# An antibody Fv against a Campylobacterales baseplate assembly protein

A loop asparagine stood out at this site on the Campylobacterales baseplate assembly protein, because the starting antibody held it with both an arginine and a main-chain hydrogen bond. All structures and effects on binding described here came from computational prediction, not from experiment.

Target: MMKSIYLNSSSNTKFFSASEQESFNRILSTNLGSRVVRPYFGSELYTLIDGNMDDEWRLKFKKFTLEAFYDENHIPWDKRLNPSGVNITKLNATKNEVYTSIDFDKYSVETLMGGF

Starting Fv: VH: QVQLQQSDAELVKPGASVKISCKASGYTFTSLQMHWAKQKPEQGLEWIGYIDPKNGDTKYNEKFKGKATLTADKSSSTAYMQLNSLTSEDSAVYFCKREGGGHWGQGTTLTVSS VL: DIQMTQSPASLSVSVGETVTITCRASENIGLRLAWYQQKQGKSPQLLVYAAQLLADGVPSRFSGSGSGTQYSLKINSLQSEDFGSYYCQHDDDDSITFGGGTRLEIK

Numbering is sequential along each chain, and antibody residues are marked heavy or light. Heavy CDR3 met the asparagine, target N73, and nearby I75. Light CDR2 and the adjoining framework covered the target's helical K63, L66 and E67 and loop residues Y70 and H74, while light CDR1 reached target L66, strand residues S84 and G85, and D105.

## Variant 1

Heavy R98→K + light L53→Q was examined first, and predicted binding was greatly diminished. In the parent, heavy R98 hydrogen-bonded to target N73, and light L53 lay against target K63, L66 and E67. The variant could not be placed reliably. Lysine lacks arginine's hydrogen-bonding geometry and glutamine makes a hydrophobic contact polar, so either could have been responsible.

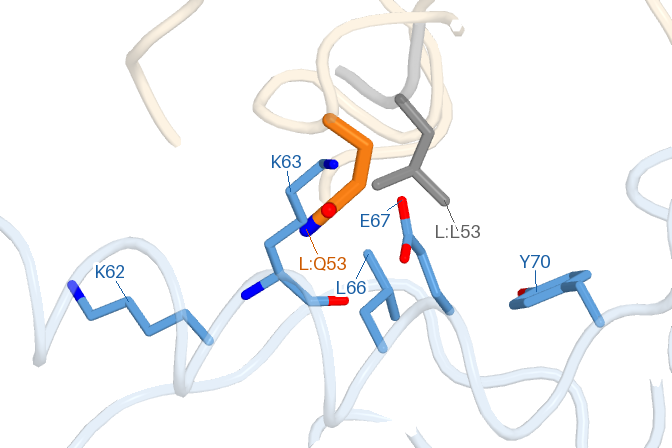
Light L53→Q near target K63, L66 and E67, with the old side chain gray, the new one orange and target residues blue. Throughout, dashed lines are the polar contacts of just the one model drawn; a bond that most other predictions lack is treated as absent in the text.

## Variant 2

Against the parent, heavy L32→A + light R32→Y was predicted to make a far poorer binder. Heavy L32 had grazed target N73 and I75, while light R32 formed a salt bridge with target D105. No dependable complex emerged. Alanine's shorter reach and tyrosine's lack of charge were both plausible causes.

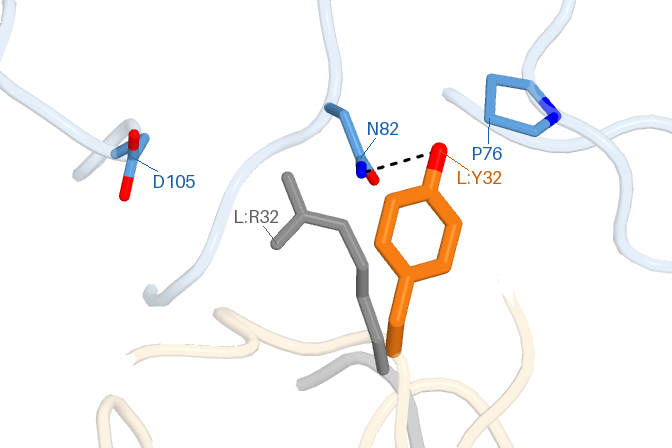
Light R32→Y beside target P76, N82 and D105.

## Variant 3

For the Fv carrying heavy L32→F + light A55→G, modelled association was favored over the parent. In heavy CDR1, phenylalanine rested against target N73 and I75, which leucine had only brushed. Light G55 made a glancing contact with target H74, where alanine had no steady partner. The ring may have filled spare room, though its effect was not isolated. Both substitutions were carried forward.

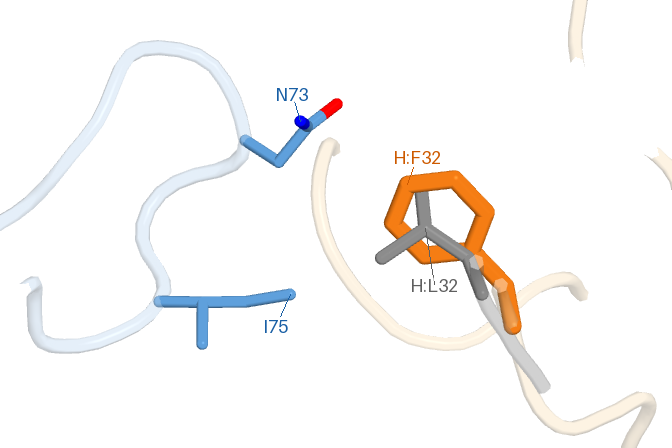
Heavy L32→F beside target N73 and I75.

## Variant 4

Next came heavy G101→N + light Y49→R, which sharply reduced predicted binding. Heavy G101 had supplied the main-chain hydrogen bond to target N73, and light Y49, a framework residue, leaned on target Y70 and H74. The variant's position was uncertain. Arginine probably suited that aromatic cluster poorly, and asparagine may have disturbed the close backbone approach.

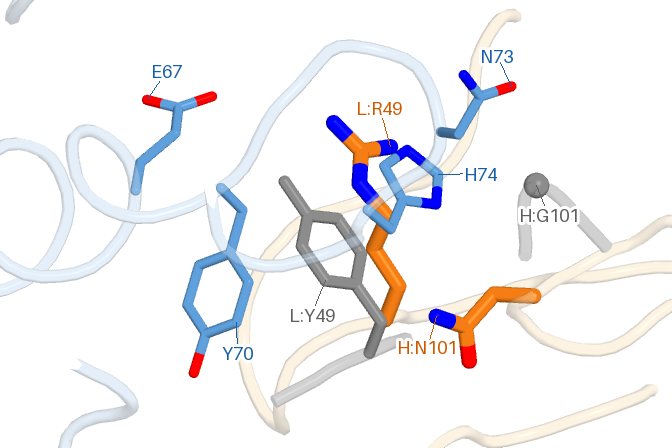
Light Y49→R + heavy G101→N, superimposed on the parent's pose, with target E67, Y70, N73 and H74.

## Variant 5

Relative to the parent, heavy G100→W + light L31→P was expected to leave a much weaker binder. Heavy G100 had skimmed target N73 and I75, and light L31 sat against target L66 and S84. No convincing arrangement was found. Tryptophan may have crowded heavy CDR3, or proline may have distorted light CDR1.

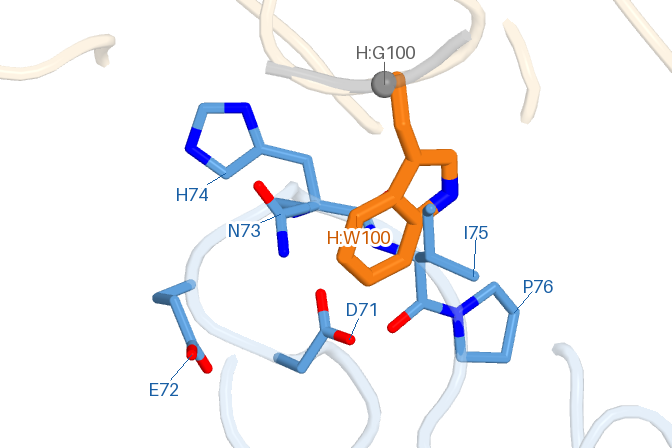
Heavy G100→W, superimposed on the parent's pose, beside the target segment from D71 to P76.

## Variant 6

With heavy S31→D + heavy F32→L + light Q52→E, computed association was more favorable than the parent's. Heavy position 31 had no stable target contact before or after, the restored heavy L32 again only grazed target N73 and I75, and light E52 kept glutamine's contact with target L66. These contacts did not explain the gain, though the added negative charge may have acted at longer range. All three were kept, so phenylalanine was dispensable in this combination.

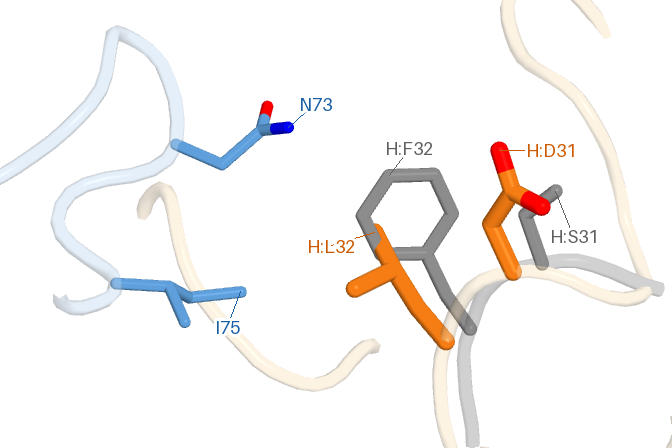
Heavy F32→L + heavy S31→D with target N73 and I75.

## Variant 7

Here heavy E99→D + heavy G100→A + light D56→Q was examined, and predicted binding fell steeply. In this parent, heavy E99 lay along target I75 and paired with K79. Heavy G100 lightly touched target N73 and I75, as light D56 did target H74. The new contacts could not be trusted, but aspartate may have been too short, or alanine may have restricted the loop.

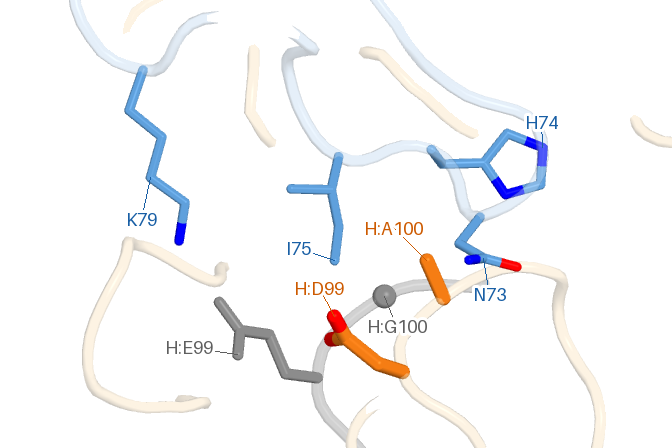
Heavy G100→A + heavy E99→D near target N73, H74, I75 and K79.

## Variant 8

Against the parent, heavy G100→F + light L31→M was predicted to give a far poorer binder. Light L31 had spanned target L66, S84 and G85, with heavy G100 just reaching target N73 and I75. The model settled on no clear complex. Since methionine is a fairly conservative replacement, suspicion fell more on the bulky ring in heavy CDR3, although neither was tested alone.

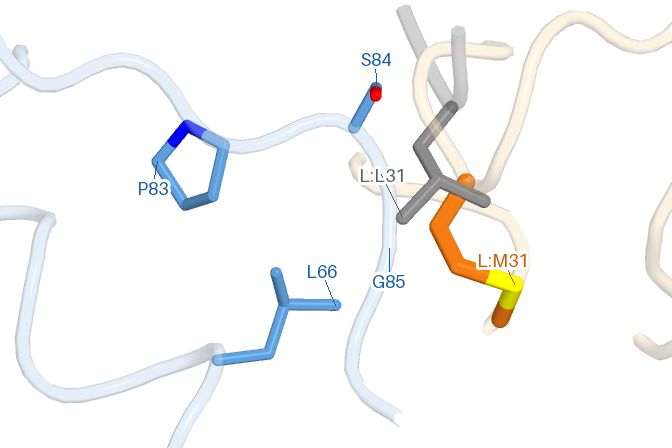
Light L31→M beside target L66, P83, S84 and G85.

## Variant 9

For the Fv carrying heavy G101→Y + light L31→V + light A50→R, modelled association was strongly disfavored. The parent had heavy G101 bonded to target N73, light L31 between the target's helix and strand, and light A50 against target Y70. The variant had no reliable placement. Enlarging two small residues could have caused crowding, while valine offered less reach than leucine.

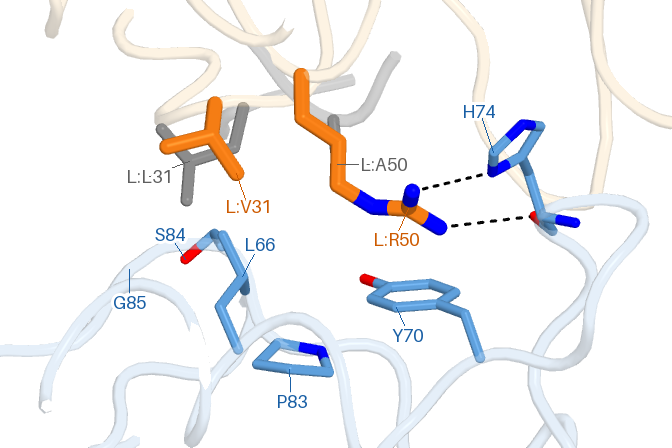
Light L31→V + light A50→R near target L66, Y70, S84 and G85.

## Variant 10

Light G30→D + light R32→L + light L53→P greatly diminished predicted binding. Light G30 had brushed target P83 and S84, light R32 engaged the target's N82 backbone and D105 carboxylate, and light L53 covered target K63, L66, E67 and Y70. No credible binding mode remained. Adding an acid and removing a base near target D105 may have been repulsive, and proline could hardly replace leucine's broad surface.

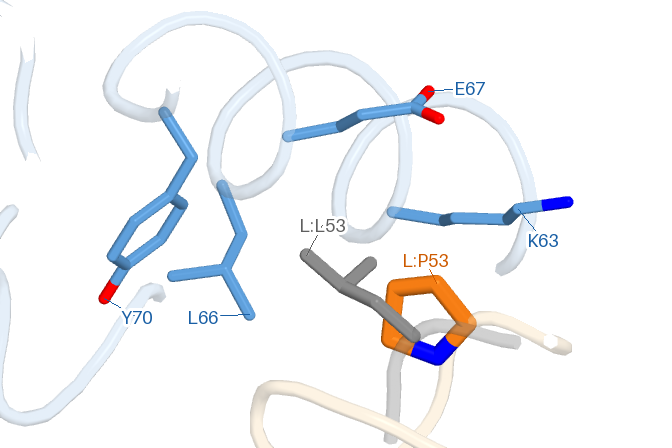
Light L53→P, superimposed on the parent's pose, with target K63, L66, E67 and Y70.

## Variant 11

Compared with the parent, heavy L32→S + heavy G101→S + light G30→A was expected to bind much more weakly. Heavy L32 and light G30 had made only marginal contacts, whereas heavy G101 held the backbone of target N73. That made heavy G101 the natural suspect, but the variant's geometry was too uncertain to tell.

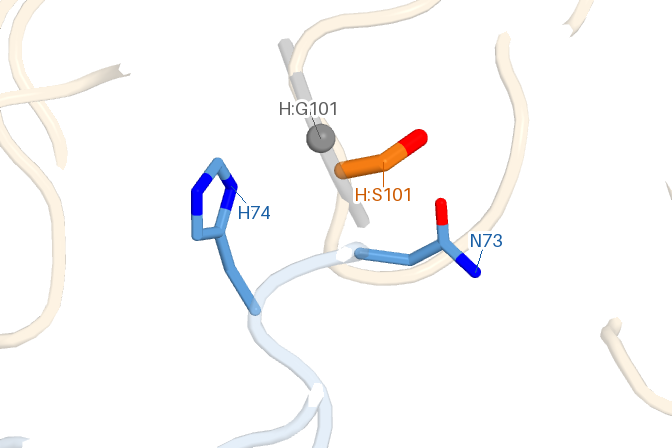
Heavy G101→S beside target N73 and H74.

## Variant 12

With heavy E99→D + light Y49→P, computed association was far less favorable than the parent's. Heavy E99 had reached target I75 and K79, and light Y49 had nestled against target Y70 and H74. The Fv could not be positioned with confidence. Proline removed the aromatic ring and may have strained the framework, so aspartate's share of the loss again stayed unclear.

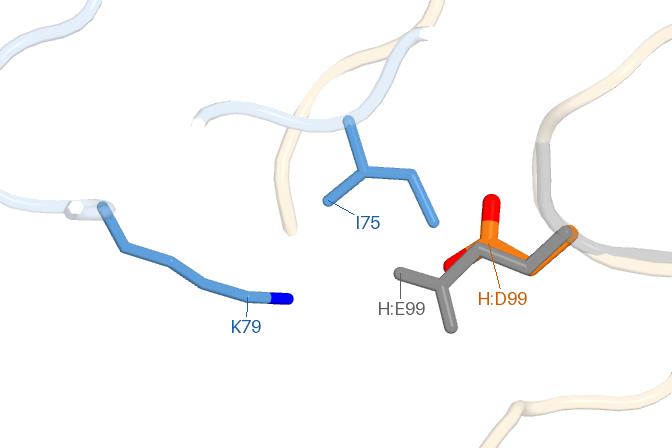
Heavy E99→D, superimposed on the parent's pose, with target I75 and K79.

## Variant 13

Light L31→Y + light A50→Y was examined next, and predicted binding dropped sharply. The leucine had fitted against target L66, S84 and G85, and the alanine against target Y70. No well-defined complex was obtained. Two tyrosines were perhaps more than this closely fitted part of the interface could accommodate.

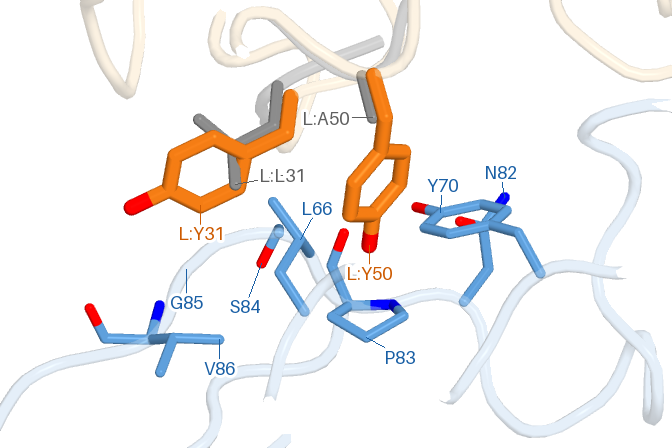
Light L31→Y + light A50→Y, superimposed on the parent's pose, near target L66, Y70, S84 and G85.

## Variant 14

Against the parent, light R32→L + light E52→M was predicted to leave a much poorer binder. Arginine had lain against target N82, hydrogen-bonded to its backbone and formed a salt bridge with target D105; leucine merely grazed that asparagine. Light M52 kept the contact with target L66 and added K63. That extra packing apparently could not offset the lost polar interactions, although removing glutamate's charge may also have hurt.

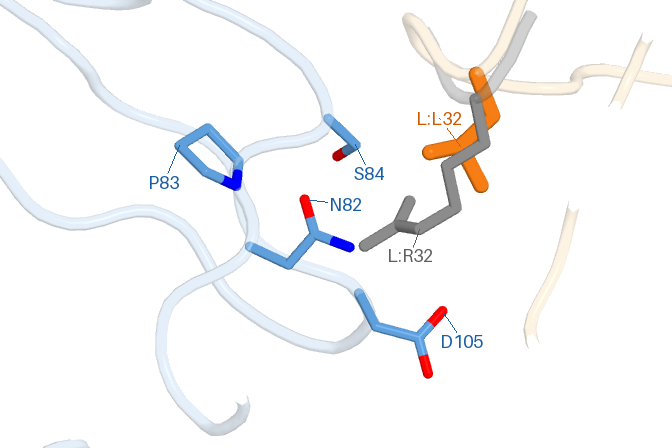
Light R32→L near target N82, P83, S84 and D105.

## Variant 15

For the Fv carrying light G30→L + light D91→M, modelled association was favored over the parent. Where glycine had scarcely reached target P83 and S84, leucine settled against target S84 and D105. Light position 91, in CDR3, made no lasting target contact in either form.

Meanwhile, light L31 lost its contact with target G85, and light R32 its salt bridge with target D105, so that bridge was not essential here. The new leucine packing plausibly compensated, though methionine could have helped indirectly. This variant became the parent.

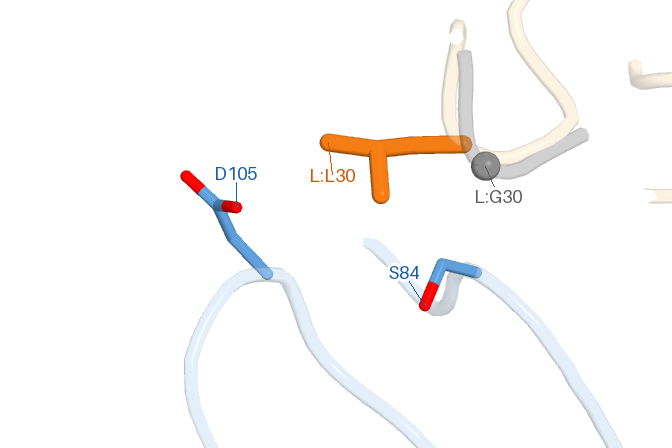
Light G30→L beside target S84 and D105.

## Variant 16

Here heavy G101→A + light L31→F was examined, and predicted binding was diminished. Alanine touched target H74 but gave up the main-chain hydrogen bond to target N73. Phenylalanine kept target L66 and S84 and added G85. Elsewhere, heavy R98 gained packing against target N73, while light E52 lost target L66. The added contacts seemingly counted for less than those surrendered.

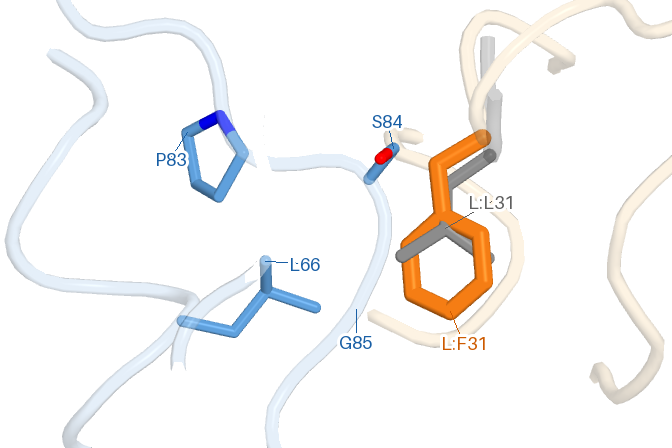
Light L31→F beside target L66, P83, S84 and G85.

## Variant 17

Relative to the parent, heavy R98→I + light L30→D + light L53→Y was predicted to make a far weaker binder. Heavy R98 had bonded to target N73, light L30 met target S84 and D105, and light L53 covered the target's helix and Y70. No trustworthy placement emerged. Isoleucine's side chain cannot hydrogen-bond, aspartate may have repelled target D105, and tyrosine may have crowded the helix.

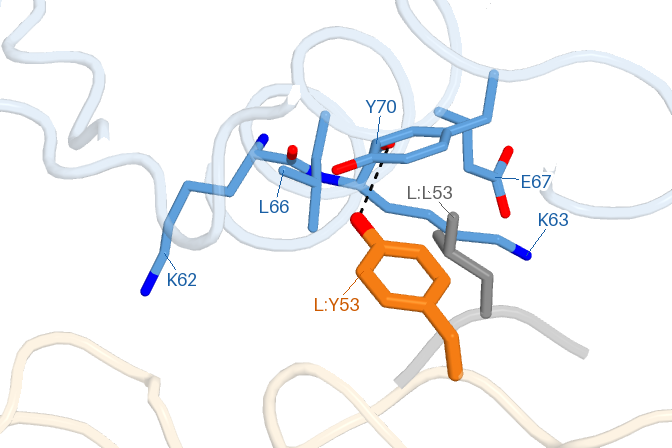
Light L53→Y near target K63, L66, E67 and Y70.

## The best design and what the target wants

Variant 15 was the best overall, predicted to be far better than the start and modelled with a confident interface. It carried heavy S31→D + light G30→L + light Q52→E + light A55→G + light D91→M, with heavy position 32 back at its original leucine.

Final Fv: VH: QVQLQQSDAELVKPGASVKISCKASGYTFTDLQMHWAKQKPEQGLEWIGYIDPKNGDTKYNEKFKGKATLTADKSSSTAYMQLNSLTSEDSAVYFCKREGGGHWGQGTTLTVSS VL: DIQMTQSPASLSVSVGETVTITCRASENILLRLAWYQQKQGKSPQLLVYAAELLGDGVPSRFSGSGSGTQYSLKINSLQSEDFGSYYCQHMDDDSITFGGGTRLEIK

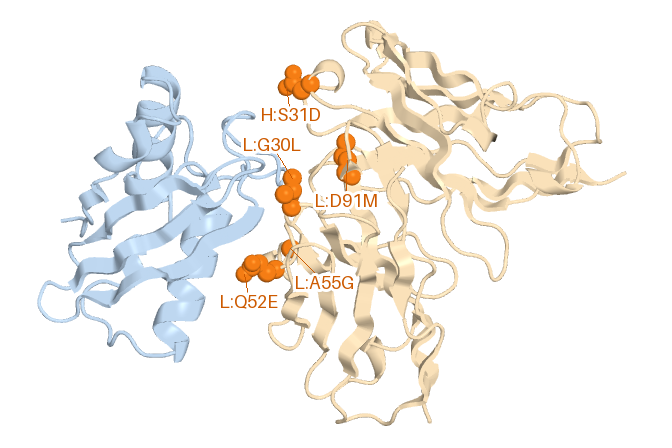
The whole final complex, with the target pale blue, the binder pale orange and side chains that differ from the start as orange spheres.

Because substitutions always came in groups, the preferences of individual positions remain inferences. Around target N73 and I75, the predictions favored heavy R98 as a hydrogen-bond donor, heavy E99 for its reach, and glycines at heavy 100 and 101, the latter bonding backbone to backbone. Leucine or phenylalanine suited heavy 32.

Across the target's helix, Y70 and H74, they favored an aromatic light Y49, a small light A50 and an aliphatic light L53, with light E52 beside target L66. Toward target S84, they favored leucines at light 30 and 31. Light R32 stayed in every improved design, although its salt bridge did not persist.

The predictions argued against combinations that put side chains on those heavy CDR3 glycines, replaced heavy R98 or light R32, shortened heavy E99, enlarged light A50, exchanged the leucines at light 31 or 53, introduced proline at a contact, or placed aspartate at light 30 near target D105.